Engineer: The target is phosphohistidine phosphatase from Alkalispirochaeta: MTLLRHAEAHGGGLTRADRDRPLSEAGIGDARYLGAVLRALAPPPQAVYTSNALRTRETVTHLLDGWPGLVLEPEIDPDLYLAEAATIWDVAYSALLQWDHVWICAHNPGVTESVEHLCGNRIEQFPPAGVVRILFEDLLPSGTNGSLLFYHAPERALFRGPASAGGVA

The starting minibinder is: SKAERDAAKVKEYKKEIKSYLAQILSMLRNSSAAIVKAEEGPYENVKKTWEQYKNDDDIDMMRHIHGAASKVYKRVKKAVAASQ

Folding the sequences together gives this model.
């Protein structure tokens, strides 16, 4: 299982719904960079899931562009929009019953909480375009037996520290 | 009661899981090699999990298996329709 937080997005402004916030120019670059990194470090995904937010969909679009020759249509799951860890796991577990290599792009704080729940590893808040890869040797309904294989984020995202505001996820 | 509703839901999930798996198998037997190559693995994975848990009454486990079976069914049905 590969779990991603969407890349840096523009703020909502007065007239733009949260769901419709696009990636920033820097966020687009980070998503493409992450595609190249994952191509070097991970097998190709068999299934990719995003929330219905523009920022998660754009993150996956640019990520897949950074992986030449990978042809895959992401599944948009509205349940992943600002989802809690339990909902992220419900989507992931159902997908892992079908596929060995599943990617999920979602939001904080749910993605951060998922790592602690699944692996027992404490991480500070997931940075934009952050990624973890988790191995389940036995696929249990609880999901608490995950092994953290790696964590990666763009260098610029690592220097920001924890996100100061909820809802930005 | 909640216990009675949950037991009824588990029974419904199990019935639908069996129906999905039977329909998927029927469609795959009549499908192109490309469709079989794409979906035989997911089908066998869901079937193996169903066989492991079919005598379990955990509603969450049945919901997960049901969801996975439904997704395989919908993909195979769509692929068969597109191959006309």

All structures and outcomes here are computed rather than measured, so every binding effect is a prediction.

In the first trial, would changing binder Glu4 to Ala make it bind less well than the start?

Analyst: Yes, it is predicted to bind less well. Glu4, in helix 1, has no steady target contact, yet the variant cannot be placed reliably on the target. The contacts don't explain this, and the start remains the running best.

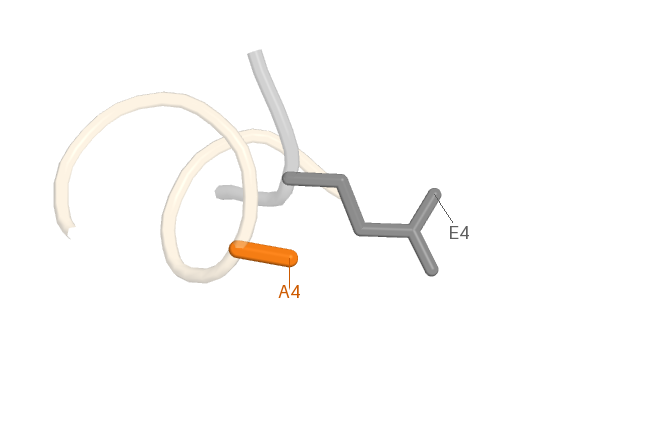
Binder Glu4 to Ala, with the old side chain gray and the new orange; target residues, blue in close-ups, are too distant to appear. Here and below, any dashes link polar atoms that lie close in one sampled model; a bond that most other predictions lack is treated as absent in the text.

Engineer: Rate binder Thr49 to Lys as positive, negative or null for affinity.

Analyst: Positive, by prediction, so Lys49 carries forward. Both side chains rest against target Leu97 from helix 2, but lysine also hydrogen-bonds to the backbone of target Leu139. Its longer reach seems to help, although binder Met61 loses contact with target Tyr93.

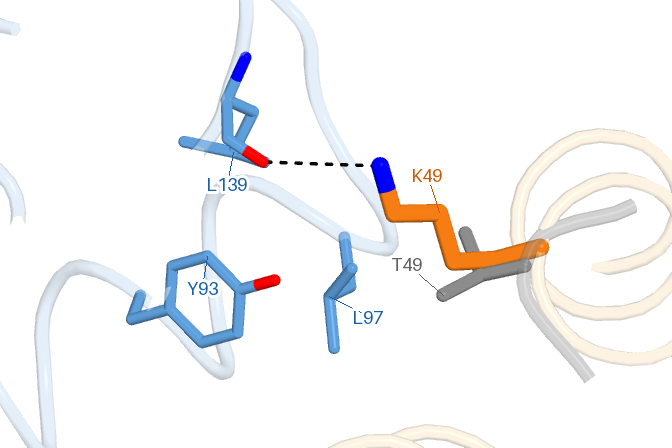
Binder Thr49 to Lys, with target Tyr93, Leu97 and Leu139.

Engineer: True or false: changing binder Val72 to Thr would outperform the running best.

Analyst: False, it is expected to underperform. In helix 3, valine's packing against target Gln98 becomes a hydrogen bond. Binder His64 gains one to target Ser94, but binder Lys49 and Arg75 lose theirs to target Leu139 and Gln98. Nonpolar packing may suit this position better.

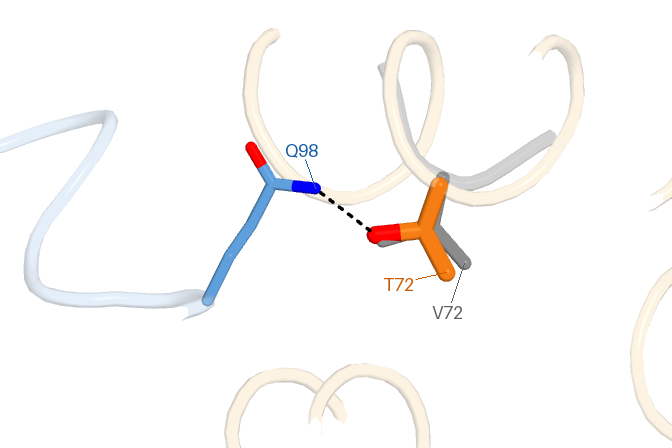
Binder Val72 to Thr, with target Gln98.

Engineer: Does the binder lose affinity with Asn45 to His plus Arg75 to Glu?

Analyst: Yes, the predicted loss is large, with no dependable pose. Binder Asn45, in helix 2, hydrogen-bonds to target Gln98's backbone, while binder Arg75, in helix 3, bonds to that glutamine and lies against target Trp99. Glutamate might be repelled by nearby target Glu75, but neither change is isolated.

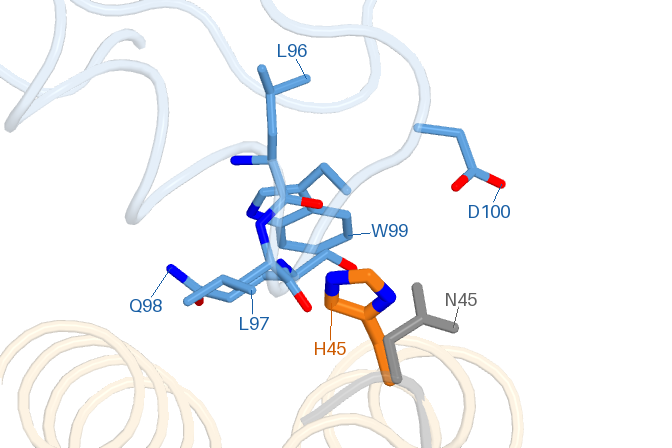
Binder Asn45 to His, overlaid on the earlier pose, with target Leu97, Gln98 and Trp99.

Engineer: Would a binder with Lys71 to Met and Val72 to Ile bind less well than the running best?

Analyst: No, it is predicted to bind better, and both changes stay. Binder position 71, in helix 3, trades a salt bridge with target Glu75 for packing against target Tyr49, Val91 and Ser94. Isoleucine keeps valine's contact with target Gln98. Among other shifts, binder His64 and Ala68 gain contacts with target Ser94, while binder Lys49 loses its hydrogen bond. Greater nonpolar coverage plausibly helps, though the credit belongs to the pair.

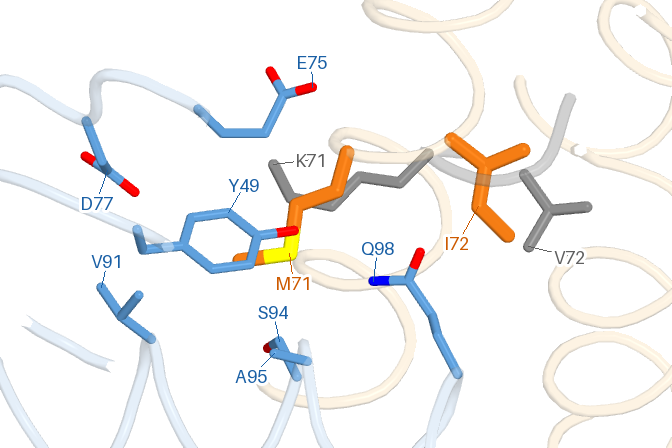
Binder Lys71 to Met and Val72 to Ile, with target Tyr49, Glu75, Val91, Ser94 and Gln98.

Engineer: Is binder Ala68 to Arg positive, negative or null for affinity?

Analyst: Strongly negative, as modelled. Ala68, in helix 3, nestles against target Ser94 and Leu97, and the arginine variant finds no convincing placement. There is probably too little room for a long, charged side chain.

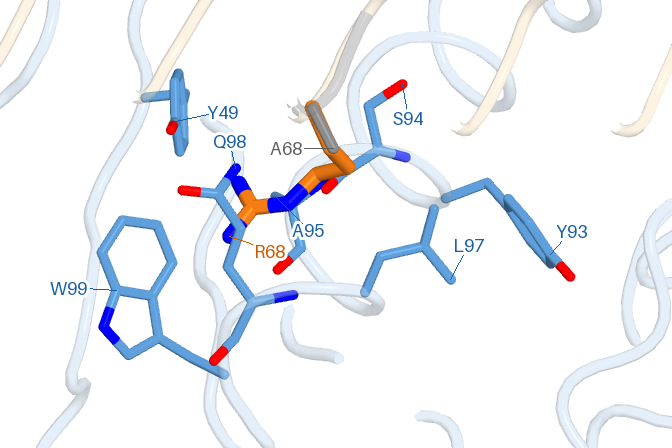
Binder Ala68 to Arg, overlaid on the earlier pose, with target Ser94, Leu97 and Gln98.

Engineer: True or false: binder Ala68 to Val would beat the running best.

Analyst: False, its computed binding is far worse, again without a reliable pose. Valine is nonpolar like alanine, so charge cannot explain both results. Even a modest branched side chain apparently crowds target Ser94 and Leu97.

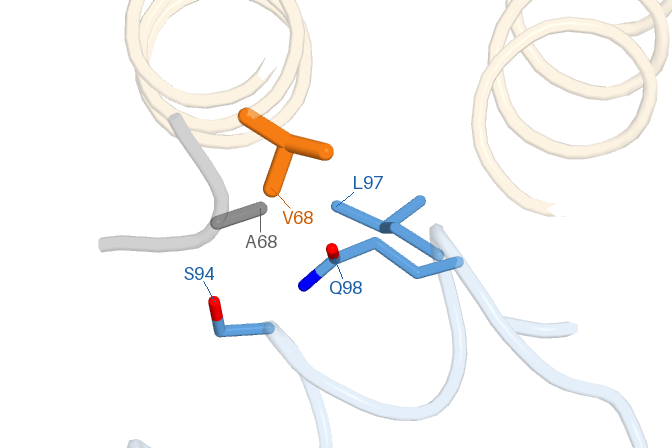
Binder Ala68 to Val, with target Ser94, Leu97 and Gln98.

Engineer: Does changing binder His64 to Glu cost affinity?

Analyst: Yes, predicted affinity falls sharply. From helix 3, histidine lies against target Asp90, Tyr93 and Pro141, and its backbone hydrogen-bonds to target Ser94. The variant's placement is uncertain, but removing a ring and putting negative charge near that aspartate could both hurt.

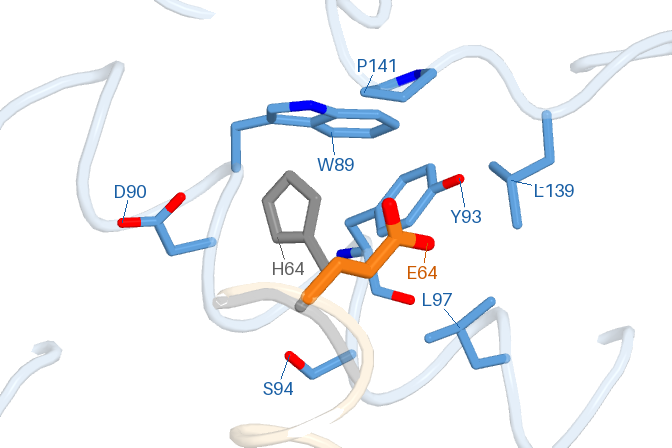
Binder His64 to Glu, overlaid on the earlier pose, with target Asp90, Tyr93 and Pro141.

Engineer: Would the binder do less well with His64 to Tyr?

Analyst: No, it is predicted to bind far better and becomes the running best. Tyrosine keeps those histidine contacts and adds a hydrogen bond to target Pro141's backbone. Binder Arg75 also gains a salt bridge with target Glu75. The ring likely preserves the packing while its hydroxyl reaches a new partner.

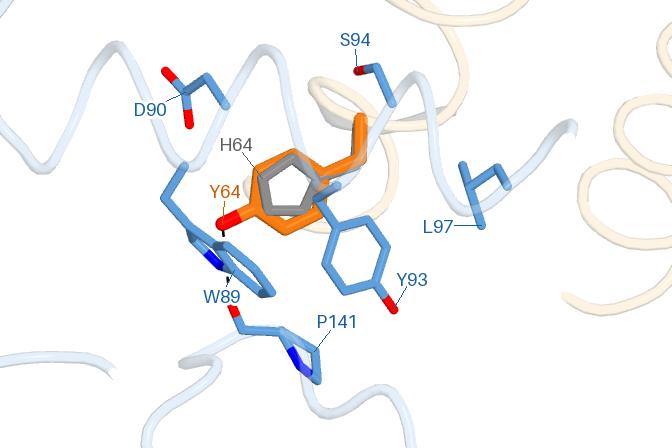
Binder His64 to Tyr, with target Asp90, Tyr93, Ser94 and Pro141.

Engineer: How do you rate binder Ser31 to Ala together with Lys49 to Thr?

Analyst: Strongly negative for predicted affinity, and the pose shifts. Binder position 31, in a loop, has no steady target contact either way, while position 49 loses its hold on target Leu97. That makes the lysine's removal the suspect, but this trial cannot separate the two.

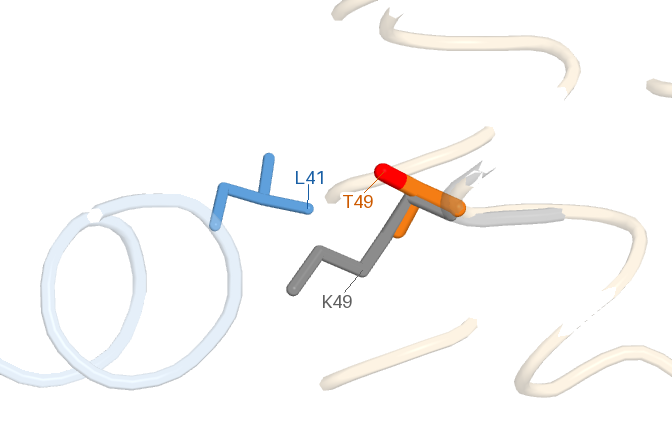
Binder Lys49 to Thr, with the old binder overlaid on the new pose, near target Leu41.

Engineer: True or false: binder Lys49 to Thr alone would outperform the running best.

Analyst: False, it is modelled to bind far worse, with no trustworthy pose. This change is therefore enough for a large loss. Lysine's earlier hydrogen bond is already absent from the running best, so its reach toward target Leu97 may be what matters. Threonine touches that leucine in the starting design, however, so the contacts explain this only partly.

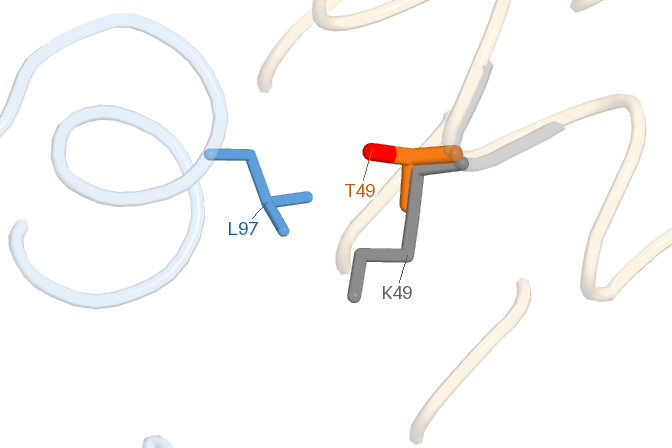
Binder Lys49 to Thr, overlaid on the earlier pose, with target Leu97.

Engineer: Does the binder lose affinity with Arg75 to Lys?

Analyst: Yes, a loss is predicted. Lysine still touches target Glu75 but gives up the salt bridge, the hydrogen bond to target Gln98 and the packing against target Trp99. Positive charge alone seems insufficient, since arginine's broad, flat tip can engage several partners at once.

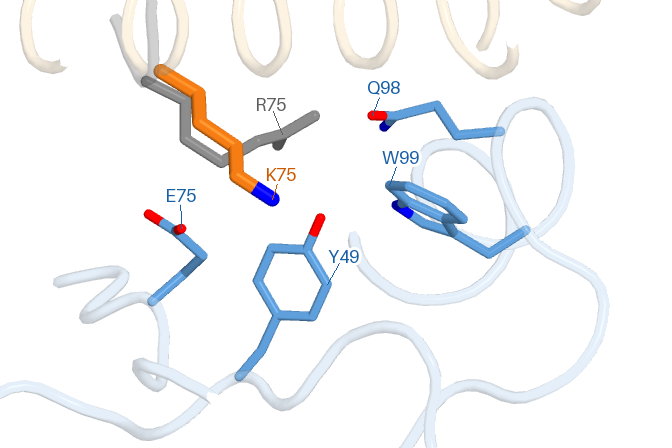
Binder Arg75 to Lys, with target Glu75, Gln98 and Trp99.

Engineer: Would binder Asn45 to Ala plus Met71 to Ser weaken binding?

Analyst: Yes, expected binding is much weaker, and no clear pose emerges. Alanine cannot make asparagine's side-chain hydrogen bond to target Gln98, and serine is probably too short to cover target Tyr49 and Val91. Either or both could be responsible.

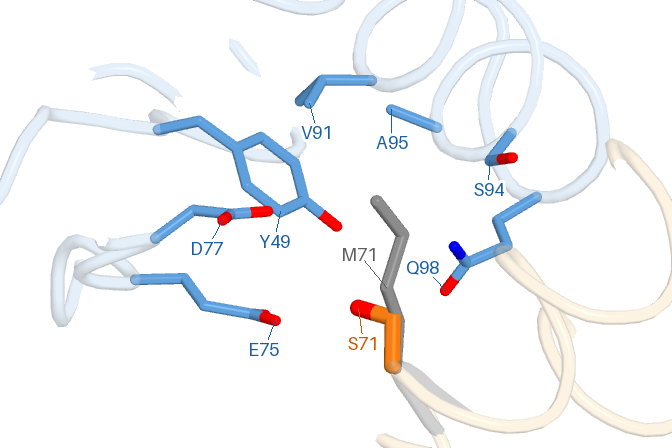
Binder Met71 to Ser, overlaid on the earlier pose, with target Tyr49, Val91 and Ser94.

Engineer: Rate binder Glu44 to Ala with Lys49 to Thr for affinity.

Analyst: Strongly negative, by prediction. Binder position 44, in helix 2, makes no steady target contact before or after. The binder sits differently, its Thr49 only grazing target Ala40. The loss fits that from removing Lys49 alone, so it says little about Glu44.

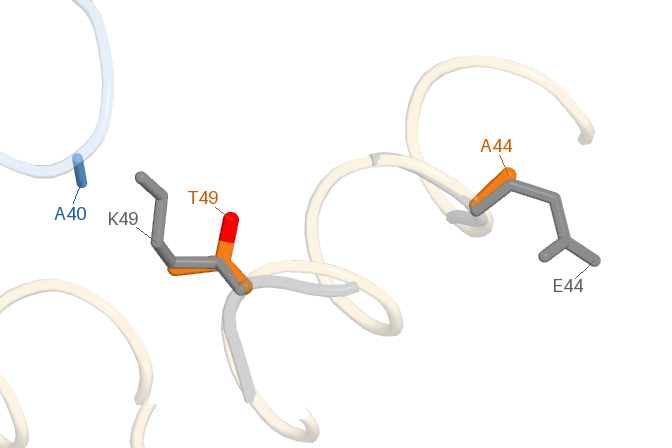
Binder Lys49 to Thr and Glu44 to Ala, with the old binder overlaid on the new pose, near target Ala40.

Engineer: True or false: binder Gly67 to Leu with Ala68 to Arg would beat the running best.

Analyst: False, predicted binding is far worse, and the placement is unresolved. In helix 3, Gly67 just brushes target Ser94, while binder Ala68 fits against target Ser94, Leu97 and Gln98. Crowding is plausible, but arginine alone already does badly, leaving leucine's effect unknown.

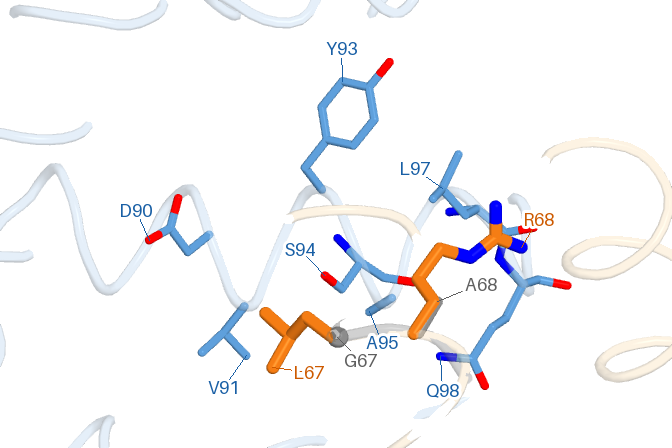
Binder Gly67 to Leu and Ala68 to Arg, overlaid on the earlier pose, with target Ser94, Leu97 and Gln98.

Engineer: Which design is best overall?

Analyst: The binder carrying Thr49 to Lys, His64 to Tyr, Lys71 to Met and Val72 to Ile, predicted to bind far better than the start: SKAERDAAKVKEYKKEIKSYLAQILSMLRNSSAAIVKAEEGPYENVKKKWEQYKNDDDIDMMRYIHGAASMIYKRVKKAVAASQ

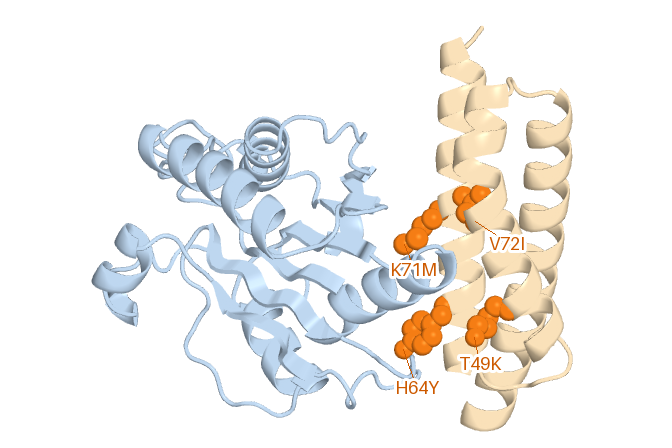
The final complex, with the target pale blue, the binder pale orange and side chains differing from the start as orange spheres.

Engineer: What does this target want from a binder?

Analyst: The predictions favor a close fit of binder helices 2 and 3 against the target's helical stretch from Asp90 to Gln98. On the binder, they favor a hydrogen-bonding aromatic ring at Tyr64, a tiny side chain at Ala68, the long Lys49 against target Leu97, and Arg75 spanning target Glu75, Gln98 and Trp99. The binder's nonpolar Met71 and Ile72 are favored as a pair, and its Asn45 supplies a hydrogen bond whose separate value is untested.

They disfavor bulk at binder position 68, glutamate at 64, threonine at 49 or 72, and even lysine in place of arginine at 75.